User: The target is a bacterial HTH cro/C1-type domain-containing protein: MQAKDKKQEFIQAFGRVIKKLREESKRSARSISYEINLSKTTLLLAETGKLDPQITTFCKISEAFYIPPDKLLKMVYEELPKDWTIVD

The starting nanobody, numbered sequentially along its chain, is: QVQLQESGGGLVQAGGSLRLSCAASGRTDSIHAMGWFRQAPGKEREFVATIIWIGGFTYYTDSVKGRFTISRDNAKNTVYLQMNSLKPDDTAVYYCAAGGRIGYRFSREDYYAYWGQGTQVTVSS

Structure prediction before any mutation:
């Protein structure tokens, strides 16, 4: 029986959400990363599902898009299947 | 250089409805939030509602939740405040505000760079 990679599913959902937000904002990854003191590479890795961000990085990204961090987290769960959980 | 023009204010009896509009003109490409504040006589100006361009998220002060709805048109530079079940306590000058800083402190006045001149809303008992 193969174990689900719940961590990767979450990171990919997060990446999809923030990529959509950045494209909608019409701001470059360089501009956003500069404003929140992240490298452009870090932001692009997050958008492509290759970064598990520290909680403070999550909050910085949320604030770059004018969103309270709790709402960003809700958007990530809306990108996951209904009743998805990280622990099970 | 953004200019904001409010309209739709007026006199209405308690329980009634009004719809405020705010049109933004000028260099609007930097606007990512627009909202409404109000100032009753003898009181400080207070946050009412805001809408964020990204995601269309809306936020309300508690006293108007369920009664007021903020929205924007798909043409992008006009926001509306639908005010239902109006009470005398809603009497105020309503100001449109636009712009915003990075972050989510949209209930603060210093979040917004541009302000309209206000429209009077009077709710009689």

Expert: All structures and binding effects here are computed estimates, and none has been tested by experiment.

User: Classify the effect of the nanobody edits His32Asn and Tyr104Phe, made together, as increased, decreased or unchanged binding.

Expert: Decreased, by prediction, so the starting design remains the baseline, the best so far. There, His32 in CDR1 touches and hydrogen-bonds to the target's Tyr66, while Tyr104 in CDR3 lies against the target's Glu63, Ile67, Pro68 and Pro69. The edits remove histidine's ring and tyrosine's hydroxyl. The variant cannot be placed reliably on the target, and either loss could be responsible.

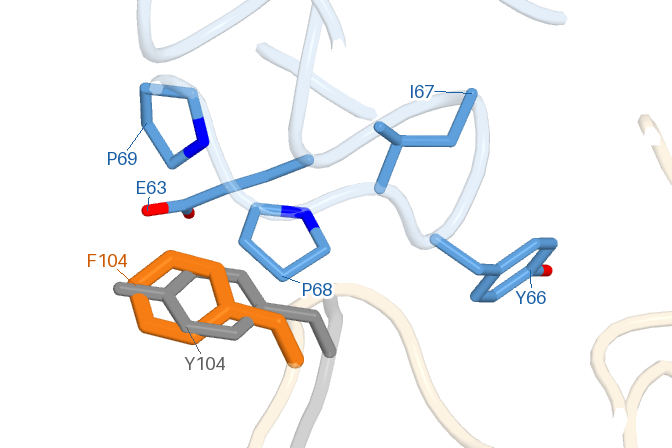
Tyr104Phe is shown near target Glu63, Ile67, Pro68 and Pro69, with the old side chain gray, the new one orange and target residues blue. Each close-up shows one of several predicted models, with close polar atoms joined by dashes; the text follows the consensus of the predictions, so the two can differ.

User: Does the Gly103Pro variant still hold onto the target as well as before?

Expert: No, it is predicted to hold on less well. Gly103 in CDR3 makes a backbone-to-backbone hydrogen bond with the target's Glu63. Proline has no backbone NH and restricts how a loop bends, either of which could disrupt that pairing, though the variant's position is uncertain.

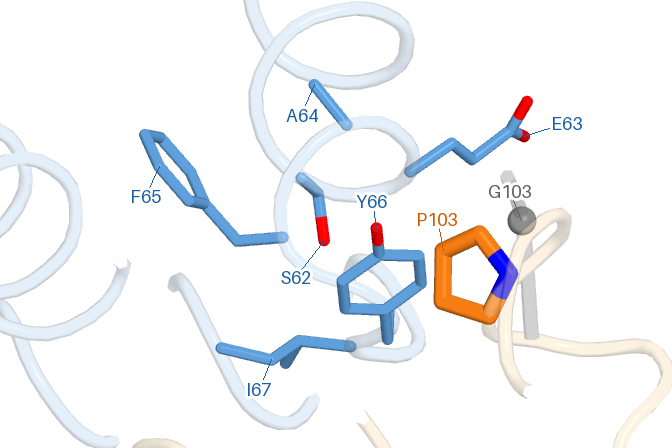
Gly103Pro is laid onto the earlier design's pose, beside target residues Ser62 through Ile67.

User: How does a design with Phe57Tyr and Gly103Ala compare with the baseline in affinity?

Expert: Its predicted affinity falls short. Phe57 in CDR2 rests against the target's Ile67, Lys71 and Met75. Tyrosine adds a hydroxyl there, while alanine adds a methyl beside the backbone bond to Glu63. No dependable binding mode emerges, and the two effects cannot be separated.

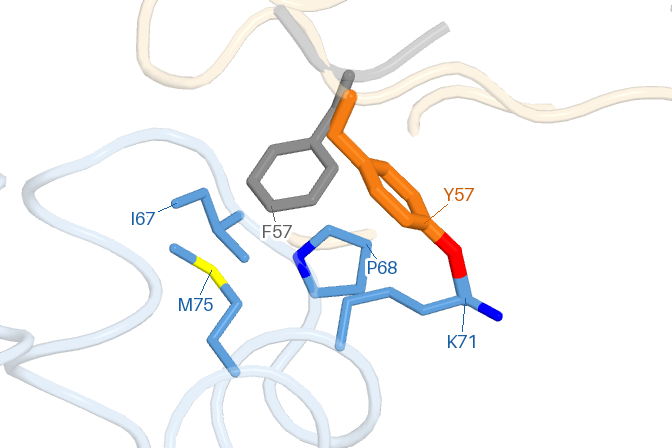
Phe57Tyr is shown with target Ile67, Pro68, Lys71 and Met75.

User: Assume Tyr111Thr is introduced. Is binding predicted to drop?

Expert: Yes, it is predicted to drop. Tyr111 in CDR3 only grazes the target's Tyr66, so direct contact hardly explains the result. The ring may help support the loop, but the variant's placement is too doubtful to tell.

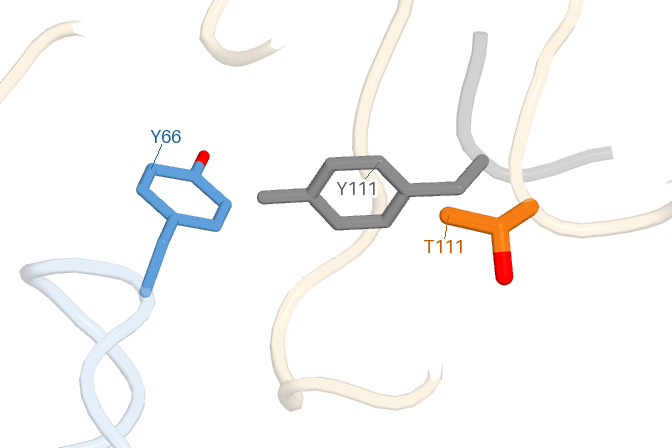
Tyr111Thr is shown with target Tyr66.

User: Predict the consequence of Phe57Gln for target engagement.

Expert: Weaker engagement is expected. A flexible polar amide replaces the ring that meets the target's Ile67, Lys71 and Met75, and no convincing complex results. Glutamine may give up that packing without forming a useful interaction in exchange.

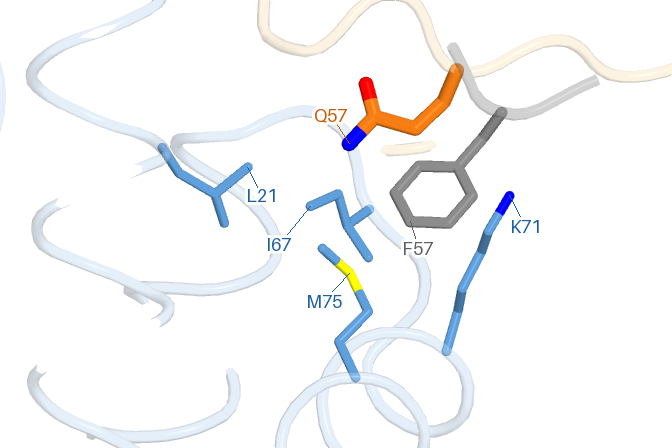
Phe57Gln is shown with target Leu21, Ile67, Lys71 and Met75.

User: Is binding increased, decreased or unchanged by Gly103Tyr?

Expert: Decreased, in the prediction, with no settled orientation on the target. Tyrosine keeps the backbone NH that proline lacks, yet it also fares poorly. The close approach to the target's Glu63 may leave no room for a side chain, or may need a bend that glycine adopts most easily.

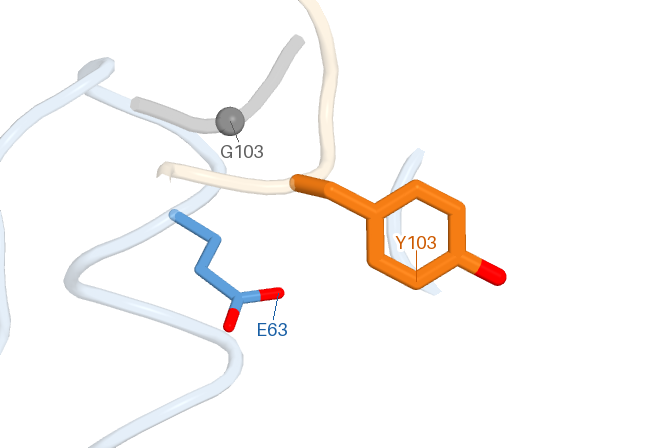
Gly103Tyr is shown with target Glu63.

User: With Tyr111Ala, does the nanobody hold on as well as the baseline?

Expert: No, its modelled hold is weaker and its position unclear. Alanine, like threonine, removes a ring that only brushes the target's Tyr66. The agreement suggests that Tyr111 has a structural role in the nanobody, although the contacts do not establish one.

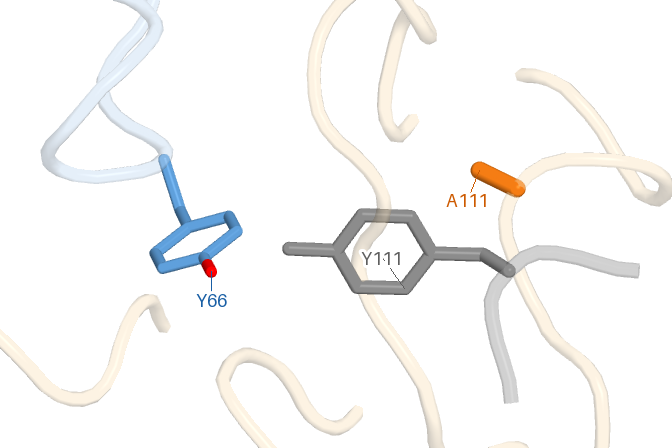
Tyr111Ala is shown with target Tyr66.

User: Where does the affinity of Gly103Asp stand relative to the baseline?

Expert: It is predicted to be lower, and the fit is unresolved. Aspartate puts a negative charge near the target's acidic Glu63, which could add repulsion. Since uncharged replacements also fare worse, the simpler inference is that the backbone pairing depends on glycine's small size or flexibility.

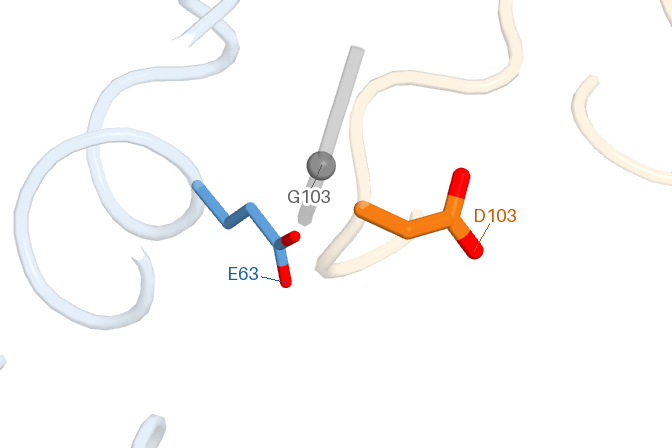
Gly103Asp is shown with target Glu63.

User: Suppose Arg101Ser and Tyr104Asn go in together. Is binding expected to drop?

Expert: Yes, a drop is expected. Arg101 in CDR3 makes only glancing contact with the target's Tyr66, whereas Tyr104 spreads over Glu63, Ile67, Pro68 and Pro69. Asparagine is probably too small and polar to cover that surface. However, the variant has no trustworthy placement, and losing arginine's charge may also matter.

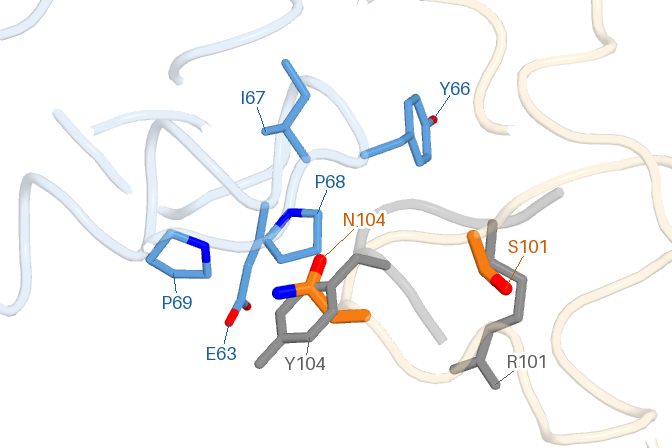
Tyr104Asn and Arg101Ser are shown with target Glu63 and Tyr66 through Pro69.

User: What does Ile54Val do to target engagement?

Expert: Little or no change is predicted, so the baseline stays. Ile54 in CDR2 sits against the target's Leu21, Ser25, Phe65 and Tyr66. The shorter valine keeps Leu21 and Ser25 but loses the aromatic partners, and the nanobody's Phe106 loses contact with the target's Pro68. This site seems to tolerate some variation in hydrophobic size.

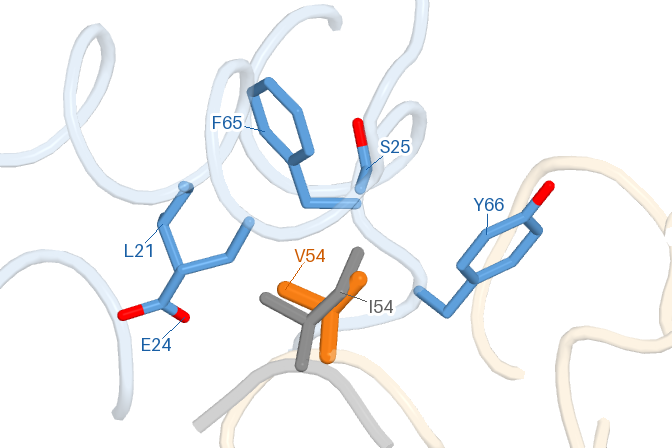
Ile54Val is shown with target Leu21, Glu24, Ser25, Phe65 and Tyr66.

User: Classify the effect of Ile52Lys on binding.

Expert: Predicted binding is decreased. Ile52 in CDR2 provides a compact nonpolar surface for the target's Tyr66. Lysine is longer and charged, so it may be hard to fit there, though the variant yields no reliable arrangement to inspect.

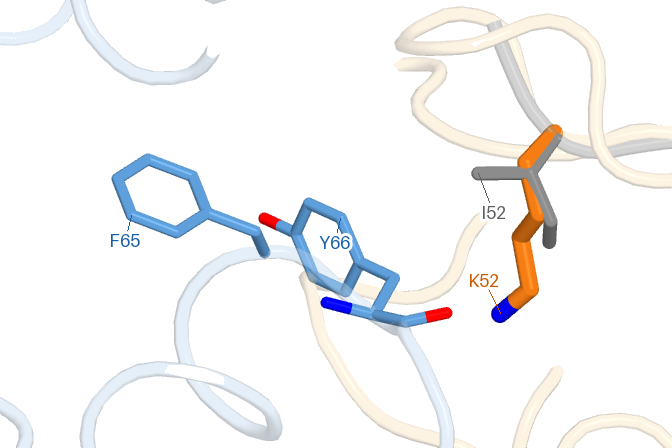
Ile52Lys is laid onto the earlier design's pose, near target Phe65 and Tyr66.

User: Does the Ala33Tyr variant keep its hold on the target?

Expert: Yes, and it is predicted to hold even better, making it the new baseline. Ala33 in CDR1 has no consistent target contact, but tyrosine reaches the target's Tyr66. The nanobody's Phe106 also shifts its contact from Pro68 to Tyr66. His32 loses its hydrogen bond to Tyr66, and the nanobody's Tyr59 leaves the target's Lys71. Surrounding Tyr66 with aromatic rings apparently outweighs those losses.

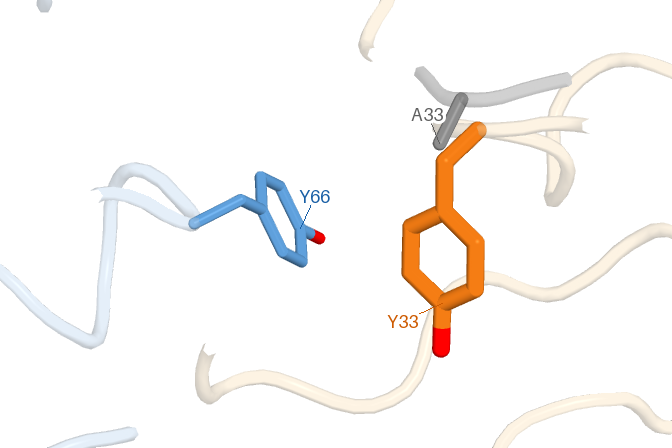
Ala33Tyr is shown with target Tyr66.

User: How does Tyr104Pro compare with this baseline in affinity?

Expert: It falls far short in the prediction, with no credible docked position. Proline removes the broad ring covering the target's Glu63, Ile67, Pro68 and Pro69, and stiffens the backbone right next to Gly103. It plausibly disturbs both the packing and the neighboring hydrogen bond.

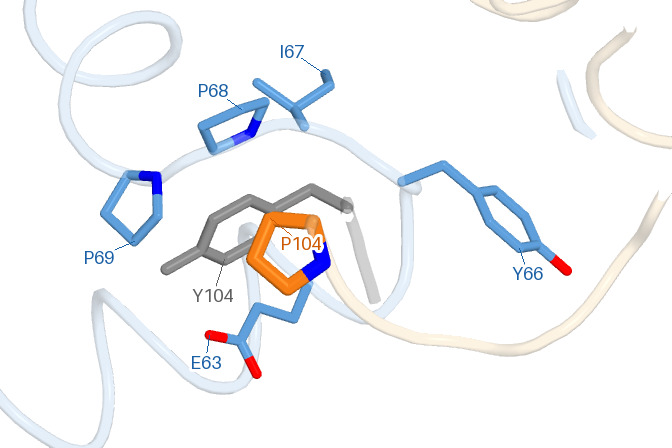
Tyr104Pro is shown with target Glu63 and Tyr66 through Pro69.

User: Assume Ile52Leu and Ile102Glu are introduced. Is binding predicted to drop?

Expert: Yes, it is predicted to drop sharply. In this baseline, Ile52 touches the target's Tyr66, and Ile102 in CDR3 touches Ala64 and Tyr66. Leucine moves the branch point at position 52, while glutamate brings a negative charge toward the target's Glu35 and Glu63. Repulsion is plausible, but the complex is poorly defined and neither edit is tested alone.

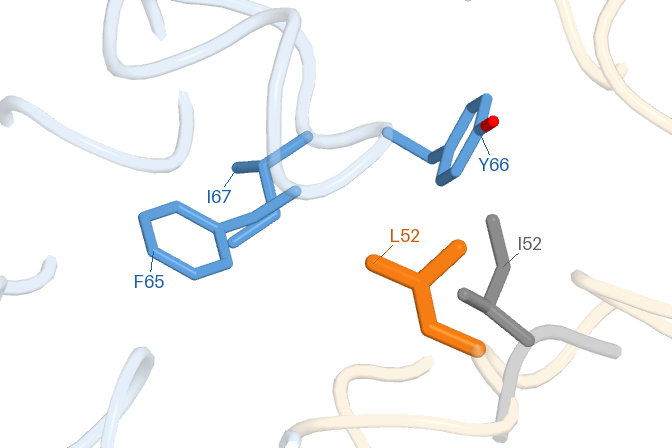
Ile52Leu is shown with target Phe65, Tyr66 and Ile67.

User: Predict the consequence of Ile102Pro for target engagement.

Expert: Stronger engagement is expected, and this design becomes the baseline. Position 102 trades the target's Ala64 and Tyr66 for Glu35 and Ile36, on another helix, while the nanobody's His32 gains contact with the target's Arg27. Proline offers a compact nonpolar surface and may also steady the loop in a shape that suits the target.

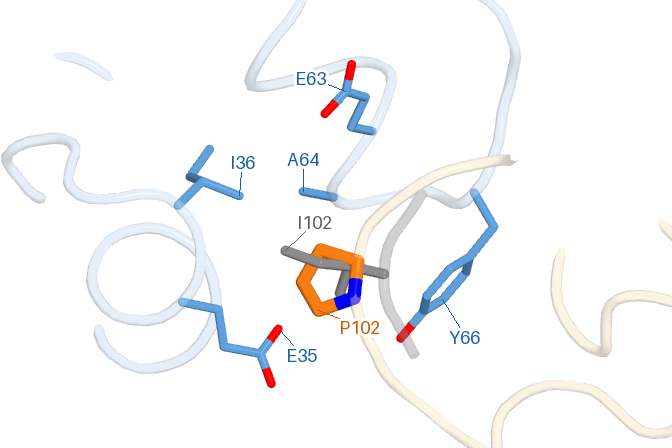
Ile102Pro is shown with target Glu35, Ile36, Glu63, Ala64 and Tyr66.

User: Do Ile52Val and Ile54Leu together increase binding, decrease it or leave it unchanged?

Expert: They increase predicted binding, and both are carried forward. Val52 keeps its contact with the target's Tyr66. Leu54 meets Leu21, Glu24, Ser25 and Phe65, just as Ile54 does in the outgoing baseline, and the nanobody's Phe57 loses the target's Met75. These contacts do not explain the gain. A subtly better fit is possible, but neither edit can be credited alone.

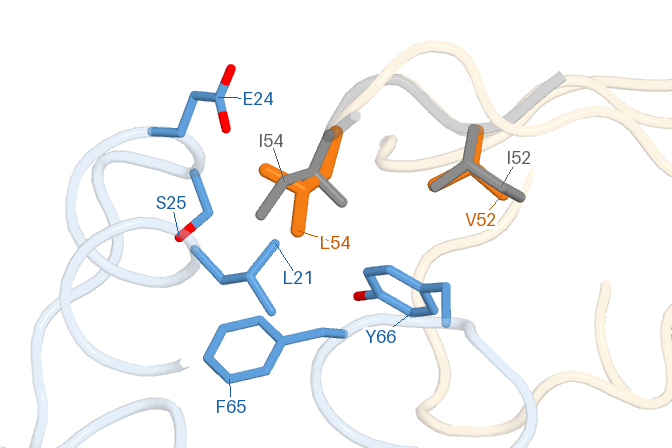
Ile54Leu and Ile52Val are shown with target Leu21, Glu24, Ser25, Phe65 and Tyr66.

User: With Trp53Phe and Phe57Ser, does the nanobody hold on as well as before?

Expert: Yes, and better still by prediction, so this is the new baseline. Neither ring at position 53 in CDR2 makes lasting target contact. Ser57 exchanges phenylalanine's packing against the target's Ile67 and Lys71 for a hydrogen bond to Lys71, while the nanobody's Tyr59 loses a hydrogen bond to the target's Tyr66 backbone. A short hydroxyl may meet the lysine better than glutamine's longer amide does. Still, the background has changed since that design, and Phe53 could contribute indirectly.

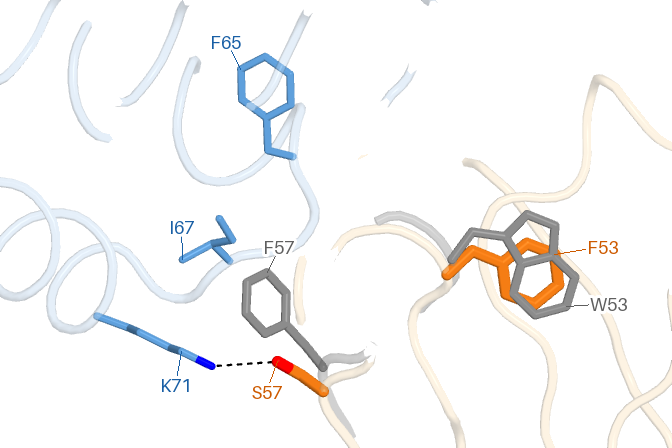
Phe57Ser and Trp53Phe are shown with target Phe65, Ile67 and Lys71.

User: How does the affinity of Tyr104Trp compare with the baseline's?

Expert: The predicted affinities match closely, so Tyr104 stays. Tryptophan covers the same target residues, Glu63, Ile67, Pro68 and Pro69, and the nanobody's Pro102 picks up contact with Glu63. This patch appears to accept either large aromatic side chain, with no evident benefit from the extra bulk.

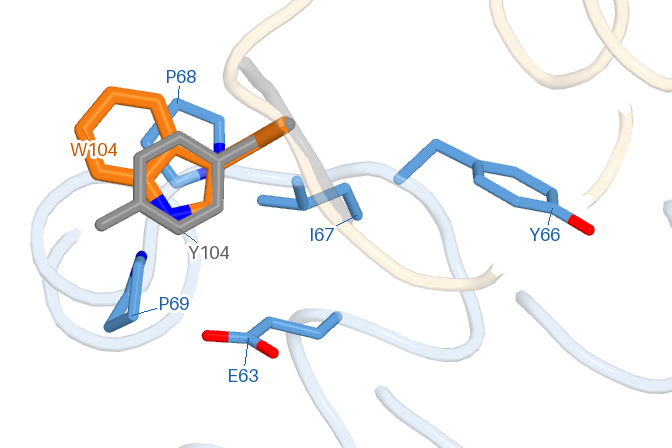
Tyr104Trp is shown with target Glu63 and Tyr66 through Pro69.

User: Suppose Ser57Thr and Pro102Ser are introduced. Is binding expected to drop?

Expert: Yes, it is expected to drop, and neither edit is kept. Thr57 only skims the target's Lys71, losing serine's hydrogen bond. Ser102 gains a hydrogen bond to the target's Glu35 but gives up proline's rigidity and its packing against Glu35 and Ile36. The new bond apparently does not offset the losses, though either edit could drive the decline.

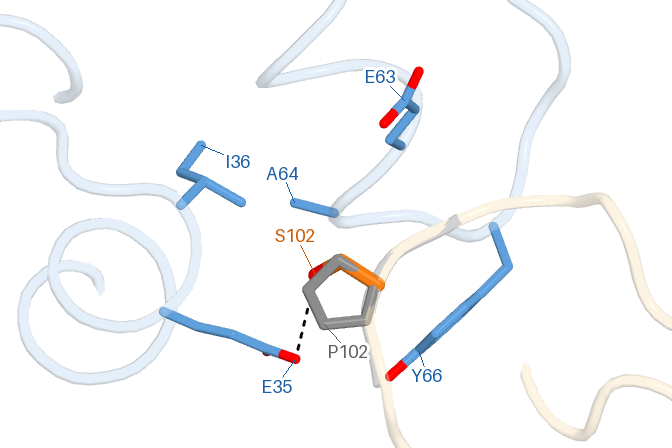
Pro102Ser is shown with target Glu35, Ile36, Glu63, Ala64 and Tyr66.

User: Which design is best overall?

Expert: The design carrying Ala33Tyr, Ile52Val, Trp53Phe, Ile54Leu, Phe57Ser and Ile102Pro is predicted to bind far better than the starting nanobody, and its interface is modelled with confidence.

Its sequence is: QVQLQESGGGLVQAGGSLRLSCAASGRTDSIHYMGWFRQAPGKEREFVATIVFLGGSTYYTDSVKGRFTISRDNAKNTVYLQMNSLKPDDTAVYYCAAGGRPGYRFSREDYYAYWGQGTQVTVSS

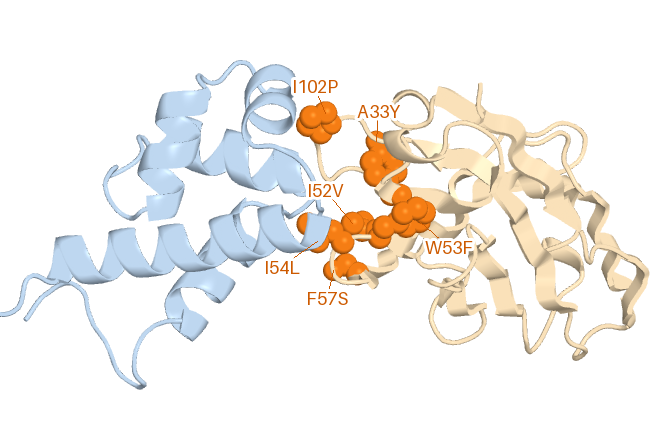
The final complex has the target in pale blue, the nanobody in pale orange and the side chains that differ from the start as orange spheres.

User: What does this target want from a binder?

Expert: The predictions favor enclosing the target's Tyr66 with aromatic and compact nonpolar side chains. The nanobody's His32, Tyr33, Val52 and Phe106 do this, joined by a hydrogen bond from the Gly100 backbone.

In CDR3, they favor proline at 102 against the target's Glu35 and Ile36, glycine at 103 for backbone pairing with Glu63, and tyrosine or tryptophan at 104 over Glu63, Ile67, Pro68 and Pro69. In CDR2, they favor an aliphatic residue at 54, with leucine meeting the target's Glu24, Ser25 and Phe65, and serine at 57 bonding to Lys71. The support for Val52, Phe53, Leu54 and Ser57 comes from paired edits.

The predictions argue against replacing Gly103, shrinking Tyr111, or using lysine at 52, glutamine at 57 or proline at 104. Glutamate or serine at 102 and asparagine at 104 also look unfavorable, though each appears only alongside another edit.